The starting design is an antibody Fv modelled against strands and loops of a PLAT domain-containing protein from Spirurina. Nothing here is measured: all structures and effects on binding are computed.

Target: MVKSPYFGLGIIDCAYSVVVRTSNKENAGTTANIFVQLTDVEGMQTDKVRLKCSISHRKKFQRGHSDLFLLIEQNPLSKLKSLEVWHEKKGDCKPWLLHSVYIIEHMHHILYQFPCHKWLGDDPDDLVIFSFAKKIMLLRHKNQKD

Starting design: VH: QVQLQQSGPGLVKPSGTLSLTCAVSGASVSGRYDWSWVRQSPGRGLEWIGGIDYDGDTYYSPSLKSRVTMSVDQPKNQFSLHLTSVTAADTAVYYCARATSKGLYWGQGTLVTVSS VL: DIQLTQSPSSLSVSVGDRVTITCRASQAINILLAWYQQKPGKAPKLLLYAASRRQSGVPSRFSGSGSGTDFTLTISSLQPEDFATYYCQHNDDYSFFGGGTKVEIK

Backbone model:
């Protein structure tokens, strides 16, 4: 979808941020394109957003790193229902061992934690889908063994 | 390309142990892949038995977990199913599979009959 | 524990017919549903995943829809090779299958 020609007109409030943690295991990282999309209980969705610019690291999706992304130009949704994460394999990009994903809902100061621990990218367009009904974390995450 | 080849006896006596093996080629059994066993019978249809993930953690169907063990033999590049105390109700075609987020990629199947 | 109920259990149809098969989950499963085709004497074959996405090599006449509890597999114009049994599956930490729908020649 072509975005508005008014691209430079305003500072877009960021309703959501995504933190993606790559496992601290040998060969866990990837150079593949990684995409996310949020869906709410009414069926409204964000765009299919490519995770391009990590705020926390110069090179994204490296072994043991947590990469922070802002989902800019995305309209706030109602109550969140699901998160999809895709691995788009291009050329000889390596499979990726995804440790966990976090969604930050800035308006309500809610942090959602989604443990994963799955390899993505051995099949074309591999994906994982997370349900918000199961994974609401208000204060604390699980044991910090990694 | 990952390929699965099943082996094991097709006949098991009642109260005995059903043992099946799935040989993996084109990848390491202990690499990045998850594995599963499913069975199919006229009376029960398709029934997931359990799985073992790339880290070696096992997950068993609640209805079968008291009788089921799954394991990996890394030197032989195989994974296995053991089902104890079998009865005629365990007669089925047993499939090994590679489990993915999309679904299952199945082996050829092995008919196992529980009979004296 | 999730139950998947397929309907109908069998269909008698002709080549060229539009075929619709449903799968209903006992509780909401989002889009975590796969569809398989099985021919006699053969292992099931993955057709659709994530409710609506076609596996590589699957003809475009196969389509899927649904989210939550109600899911549909549609064959837009049945071909001779499509006579088979079709299964839905929910896959998360545990896996559950529907009872199957046998598509037979009329």
């Amino acid at each position: 979808m072509v975005k508005s020609p008014y691209f430079g007109l305003g500072i877009i409030d960021c309703a959501y941020s995504v933190v993606v943690r790559t496992s601290n295991k040998e060969n866990a990282g990837t150079t593949a394109n990684i995409f996310v999309q949020l869906t709410d209980v009414e069926g409204m969705q964000t765009d299919k957003v490519r995770l391009k610019c990590s705020i926390s690291h110069r090179k994204k999706f490296q072994r043991g790193h947590s990469d922070l992304f802002l989902l800019i130009e995305q309209n706030p949704l109602s109550k969140l229902k699901s998160l999809e994460v895709w691995h788009e394999k291009k050329g000889d990009c390596k499979p990726w061992l995804l440790h966990s994903v976090y969604i930050i809902e800035h308006m309500h100061h809610i942090l959602y934690q989604f443990p994963c621990h799955k390899w993505l990218g051995d099949d074309p367009d591999d994906l994982v889908i997370f349900s918000f009904a199961k994974k609401i974390m208000l204060l604390r995450h699980k044991n910090q063994k990694d | 390309q990952v390929q699965l080849q099943q082996s094991g006896p097709g006949l098991v006596k009642p109260s005995g142990t059903l043992s099946l093996t799935c040989a993996v080629s084109g990848a390491s059994v202990s690499g990045r892949y998850d594995w599963s066993w499913v069975r199919q019978s006229p009376g029960r249809g398709l029934e997931w038995i359990g799985g073992i993930d790339y880290d070696g953690d096992t997950y068993y169907s609640p209805s079968l977990k008291s009788r089921v063990t799954m394991s990996v033999d890394q030197p032989k590049n195989q994974f296995s199913l053991h089902l104890t105390s079998v009865t005629a109700a365990d007669t089925a075609v047993y499939y090994c599979a590679r489990a993915t987020s999309k679904g299952l990629y199945w082996g050829q199947g092995t008919l196992v009959t529980v009979s004296s | 524990d999730i139950q998947l109920t397929q309907s109908p259990s069998s269909l008698s149809v002709s080549v060229g017919d539009r075929v619709t098969i449903t799968c209903r989950a006992s509780q909401a499963i989002n889009i975590l549903l796969a569809w398989y085709q099985q021919k006699p004497g053969k292992a099931p074959k993955l057709l659709l995943y994530a409710a609506s996405r076609r596996q590589s090599g699957v003809p475009s006449r196969f389509s899927g829809s649904g989210s939550g509890t109600d899911f549909t597999l549609t064959i837009s114009s049945l071909q001779p090779e499509d006579f088979a049994t079709y299964y839905c599956q929910h896959n998360d930490d545990y896996s559950f299958f529907g009872g199957g729908t046998k598509v037979e020649i009329k």

Numbering is sequential along each chain. H: and L: mark the binder's heavy and light chains, and target residues have no prefix. The heavy chain covers W119 and pairs arginines with D122 and D123, while the light chain lies against L127 and I129.

## Mutant 1

Problem: H:R32 contacts P95, W119 and D122, H:S101 hydrogen-bonds to the L127 backbone, L:L32 rests on I129, and L:A50 grazes it. What do H:R32S, H:S101D, L:L32T and L:A50S do?

Solution: The mutant is predicted to bind far worse and has no reliable pose. Removing an arginine and adding an aspartate near an acidic loop may be responsible.

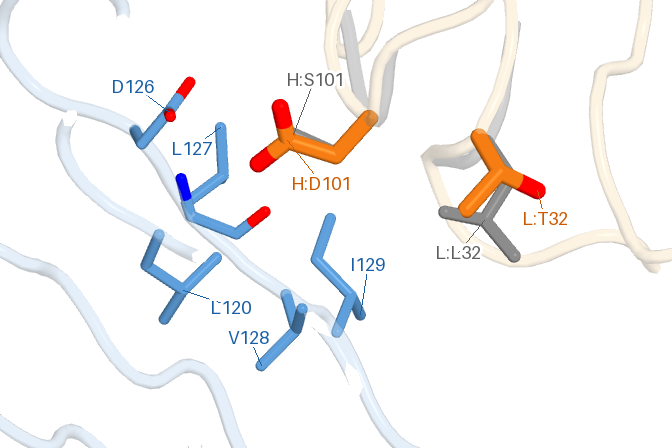
H:S101D and L:L32T overlaid on the parent pose near D126, L127 and I129, with old side chains gray, new ones orange and target residues blue. These views use one predicted model apiece and draw its polar contacts as dashes; the discussion ignores those that don't recur across predictions.

## Mutant 2

Problem: What if H:S101N alone replaces the serine bonded to the L127 backbone?

Solution: This is predicted to be advantageous, and the mutant becomes the parent sequence. Asparagine hydrogen-bonds to D126 and the W119 backbone, its longer amide probably bridging partners that serine cannot span.

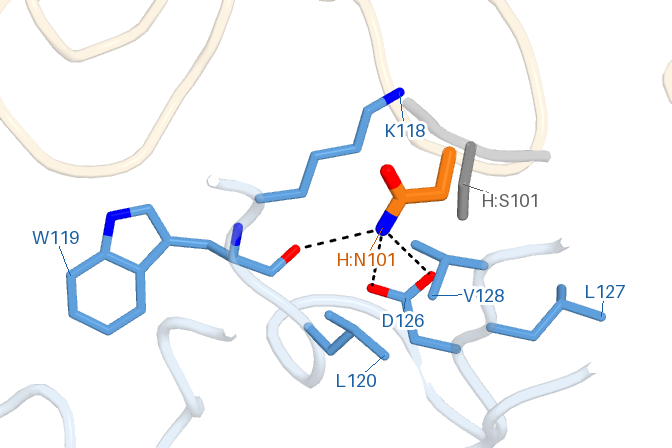
H:S101N among W119, D126 and L127.

## Mutant 3

Problem: H:D55 forms a salt bridge with K25, and H:N101 links W119 and D126. How do H:D55Y and H:N101I fare?

Solution: A much weaker binder is expected. No dependable pose emerges, but isoleucine's side chain cannot hydrogen-bond and tyrosine lacks aspartate's charge, so either could contribute.

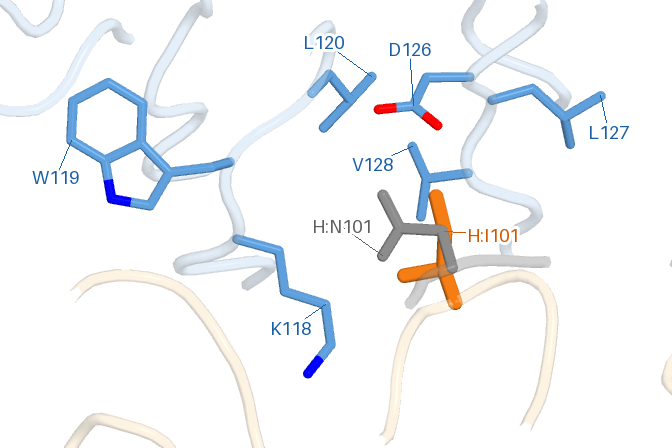
H:N101I near W119 and D126.

## Mutant 4

Problem: H:Y33 touches D122, H:Y54 covers L97, H117 and W119, H:R98 pairs with D123, and L:L32 meets I129. What follows from H:Y33W, H:Y54L, H:R98S and L:L32V?

Solution: Together they are predicted to be very damaging, leaving the binder's placement uncertain. Losing an aromatic surface and a salt bridge is a plausible cause.

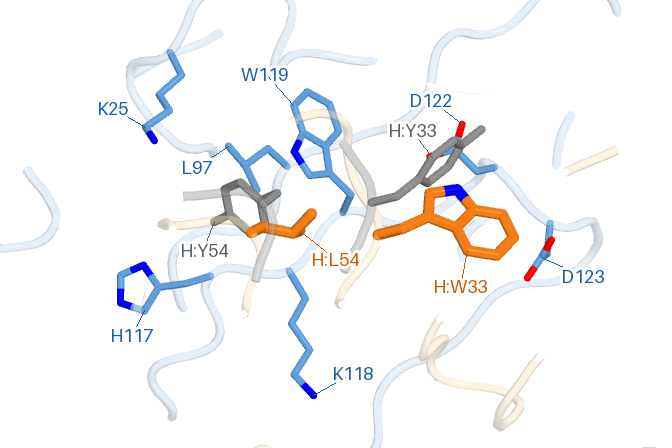
H:Y54L and H:Y33W overlaid on the parent pose near L97, H117, W119 and D122.

## Mutant 5

Problem: H:D53 has no stable partner, H:D55 pairs with K25, H:N101 bonds to W119 and D126, and L:I31 touches I129. What about H:D53G, H:D55S, H:N101S and L:I31V?

Solution: The mutant is predicted to bind worse. Valine still touches I129, and H:S101 bonds to D126 and the L127 backbone. The missing links to W119 and K25 may explain the decline.

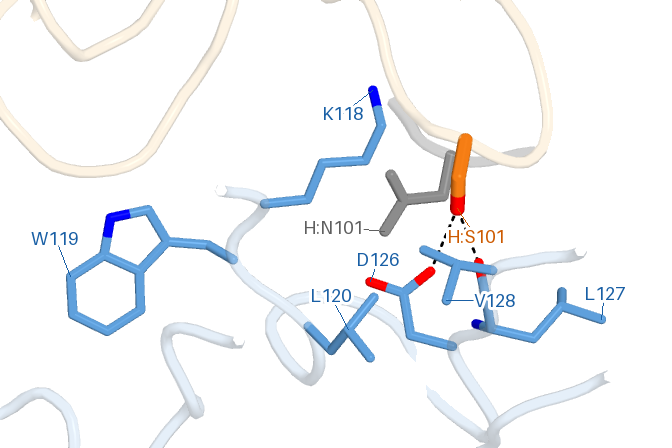
H:N101S beside W119, D126 and L127.

## Mutant 6

Problem: H:Y33 leans on D122, while H:A99 makes no lasting target contact. What do H:Y33H and H:A99K change?

Solution: A stronger binder is expected, so both substitutions are kept. Histidine stays against D122, lysine finds no steady partner, and L:D93 gains a salt bridge with K118. Extra positive charge may suit the acidic loop, though the direct contacts leave the gain unexplained.

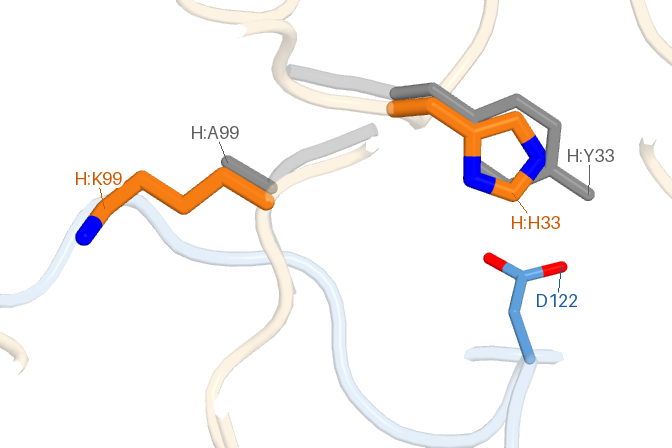
H:Y33H and H:A99K with D122.

## Mutant 7

Problem: H:G31 grazes W119, H:R32 contacts P95, W119 and D122, H:D53 now pairs with K142, and H:R98 with D123. How do H:G31N, H:R32T, H:D53S and H:R98Q compare?

Solution: Predicted binding is far worse. H:N31 bonds through its backbone to W119, H:T32 touches W119, and H:Q98, H:H33 and H:Y105 hydrogen-bond to the acidic loop. These neutral contacts apparently cannot replace the lost salt bridges.

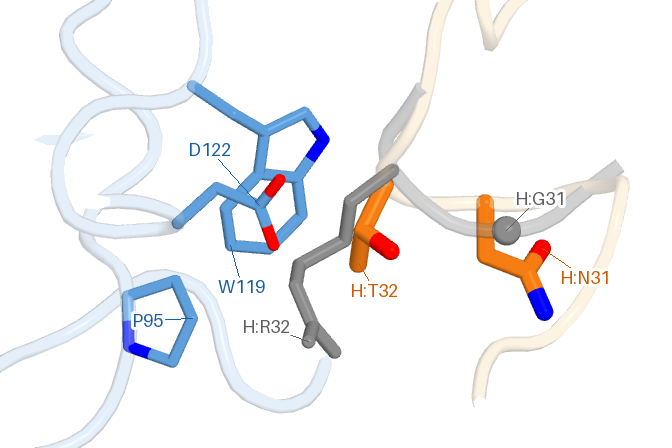
H:R32T and H:G31N near P95, W119 and D122.

## Mutant 8

Problem: H:D55 has no persistent contact in the current parent sequence. What does H:D55T do?

Solution: It is predicted to be tolerated, with essentially no change, and is not kept. Threonine also lacks a partner, suggesting that this position contributes little here.

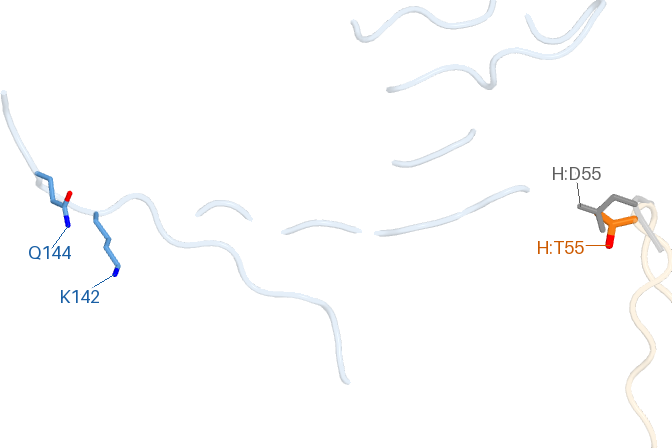
H:D55T with K142 and Q144.

## Mutant 9

Problem: H:R32 meets P95, W119 and D122, H:N101 links W119 and D126, L:N30 bonds to the K81 backbone, and L:Y94 lacks steady contact. What comes of H:R32G, H:N101S, L:N30G and L:Y94V?

Solution: The mutant is expected to be a much weaker binder. The pose shifts: H:S101 moves onto V128 and I129, and H:D34 pairs with K118, but H:H33 leaves D122 and H:Y54 loses L97 and its H117 hydrogen bond. The removed side chains probably help hold the original alignment.

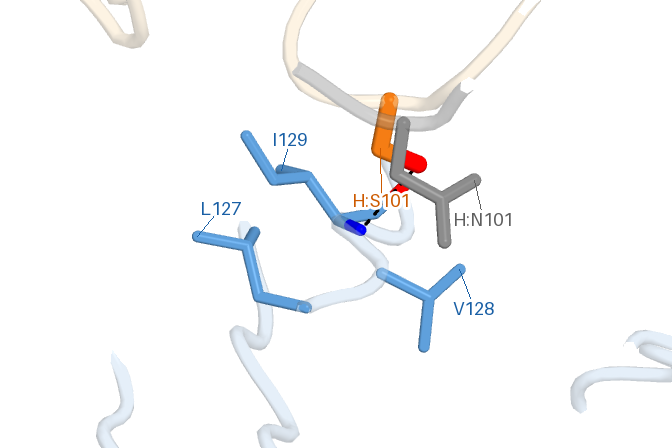
H:N101S near L127, V128 and I129, with the parent overlaid on the mutant's pose.

## Mutant 10

Problem: H:D57 brushes K142, L:R53 pairs with E84 and touches W86, and neither H:Y105 nor L:Y94 has a stable partner. What do H:D57N, H:Y105I, L:R53K and L:Y94V yield?

Solution: The mutant is predicted to bind better and becomes the parent sequence. L:K53 keeps the E84 bridge and rests on L127, while the other new residues make no steady contact. Elsewhere, H:N101 settles against D126, H:K102 against L127, and L:N30 bonds to S131. A closer fit may explain the gain, but no single substitution can be credited.

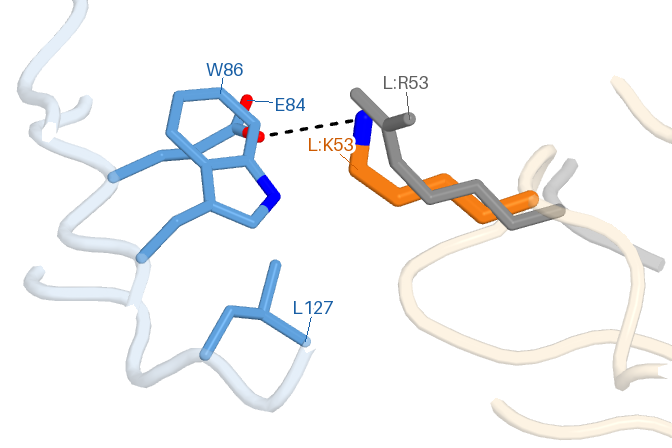
L:R53K among E84, W86 and L127.

## Mutant 11

Problem: H:H33 touches D122, H:K99 has no partner, H:N101 contacts W119, D126 and V128, and L:K53 meets E84 and L127. What happens with the reversions H:H33Y, H:K99A, H:N101S and L:K53R?

Solution: They are predicted to be strongly damaging. Contacts with D122, D126 and E84 survive, but serine misses W119 and V128, and arginine misses L127. Those losses, and perhaps the reduced positive charge, may account for it.

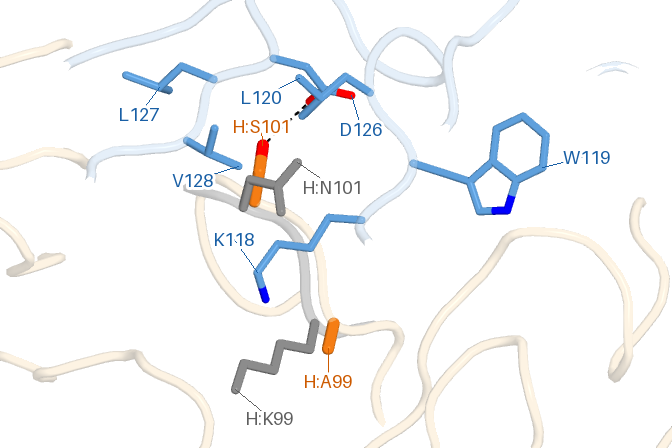
H:N101S and H:K99A with W119, D126 and V128.

## Mutant 12

Problem: H:Y54 covers L97, H117 and W119, H:N101 meets W119, D126 and V128, L:N30 bonds to K81 and S131, and L:D92 pairs with K134. How do H:Y54K, H:N101I, L:N30H and L:D92Y fare?

Solution: Far worse binding is predicted, without a trustworthy pose. Aromatic packing, hydrogen bonds and a salt bridge are all at risk, and their effects cannot be separated.

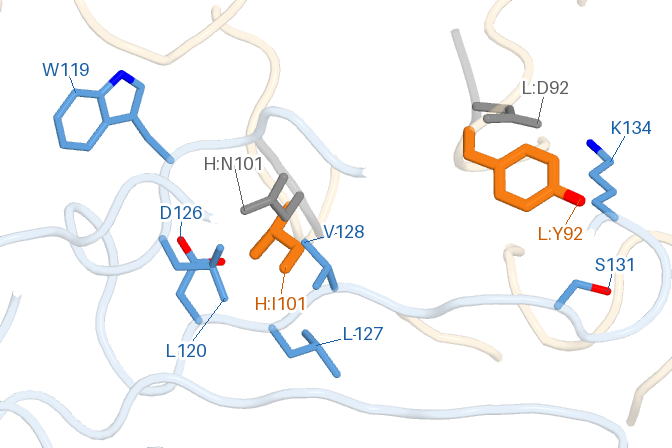
H:N101I and L:D92Y overlaid on the parent pose near W119, D126 and K134.

## Mutant 13

Problem: H:R32 and H:Y54 both lie against W119 and its neighbours, H:T100 skims D123, and L:Y49 rests on L127. What about H:R32I, H:Y54Q, H:T100K and L:Y49M?

Solution: This is expected to be a far weaker binder, and its placement is unresolved. The added lysine presumably cannot offset losing the aromatic rings and the arginine's bridge to D122.

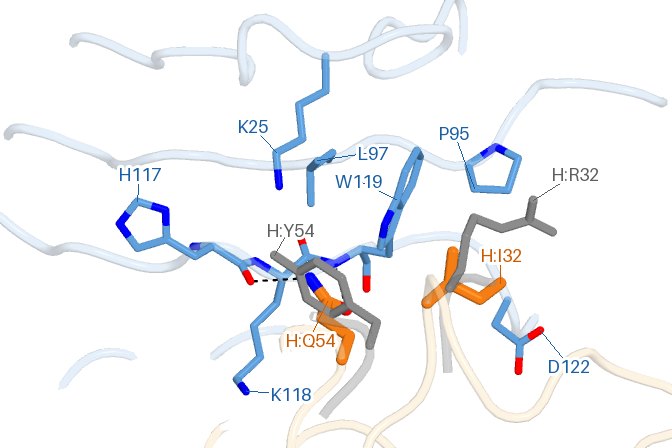
H:Y54Q and H:R32I near L97, H117, W119 and D122.

## Mutant 14

Problem: H:H33 sits against D122 in the acidic loop. What does H:H33R do alone?

Solution: The mutant is predicted to bind worse. Arginine forms salt bridges with D122, D123 and D126 and bonds to the W119 backbone, yet L:D92 loses its bridge to K134. Accommodating the long, charged side chain may cost more than its contacts repay.

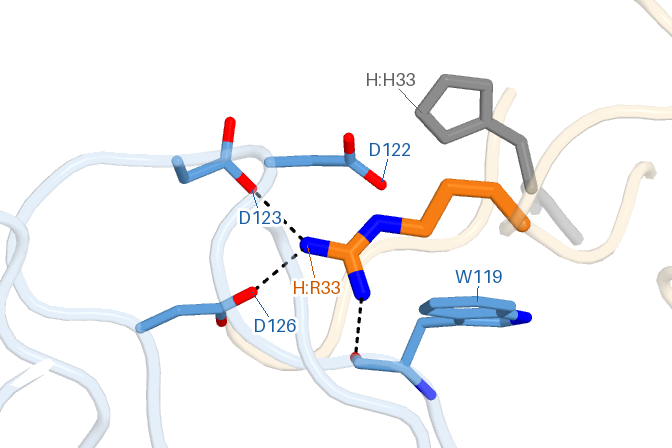
H:H33R among W119, D122, D123 and D126.

## Mutant 15

Problem: H:R32 lies along P95 and W119 and pairs with D122, while L:N30 bonds to K81 and S131. What results from H:R32Y and L:N30G?

Solution: The pair is predicted to be damaging. Tyrosine preserves the packing without the salt bridge, and glycine only brushes S131. Other hydrogen bonds come and go, but the lost charge and amide are likely contributors.

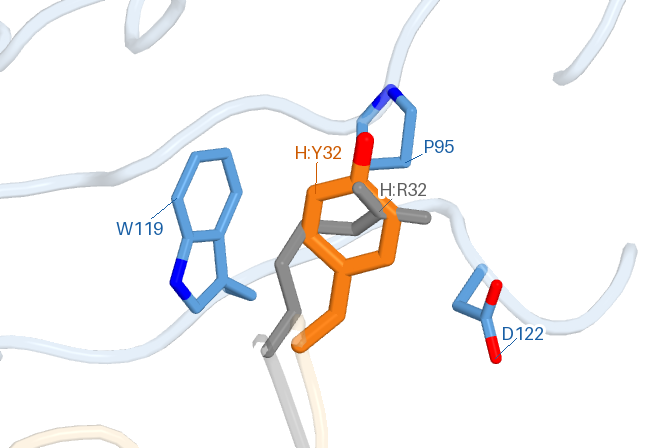
H:R32Y beside P95, W119 and D122.

## What the predictions favor

Mutant 10 is the best design and is predicted to bind far better than the start. It carries H:Y33H, H:D57N, H:A99K, H:S101N, H:Y105I, L:R53K and L:Y94V.

Final design: VH: QVQLQQSGPGLVKPSGTLSLTCAVSGASVSGRHDWSWVRQSPGRGLEWIGGIDYDGNTYYSPSLKSRVTMSVDQPKNQFSLHLTSVTAADTAVYYCARKTNKGLIWGQGTLVTVSS VL: DIQLTQSPSSLSVSVGDRVTITCRASQAINILLAWYQQKPGKAPKLLLYAASKRQSGVPSRFSGSGSGTDFTLTISSLQPEDFATYYCQHNDDVSFFGGGTKVEIK

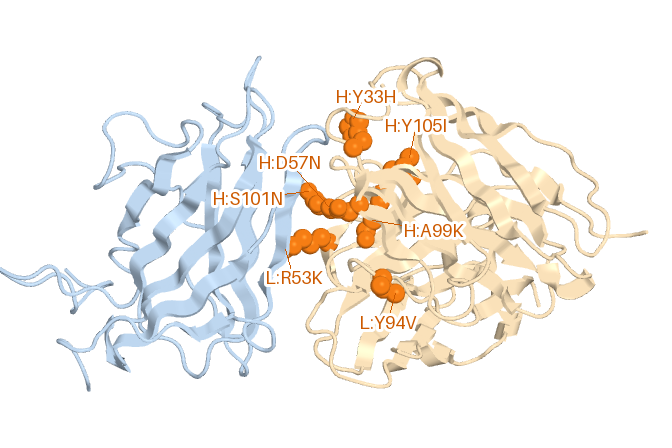
The final complex, with the target pale blue, the binder pale orange and side chains that differ from the start as orange spheres.

On the heavy chain, the predictions favor the amide of H:N101 between W119 and D126, the only gain traced to a single substitution. Grouped substitutions also support an aromatic H:Y54 against L97, H117 and W119, and the arginines H:R32 and H:R98 facing D122 and D123. At H:H33, histidine is preferred to arginine.

On the light chain, the favored design covers L127 and I129 with the hydrophobic surfaces of L:Y49, L:I31 and L:L32. Around them, L:N30 supplies hydrogen bonds, L:K53 pairs with E84, and L:D92 with K134.

The predictions argue against combinations that strip away these charges, shrink the aromatic contacts or replace H:N101 with a hydrophobic residue. They also caution against adding salt bridges without checking the fit of the rest of the interface.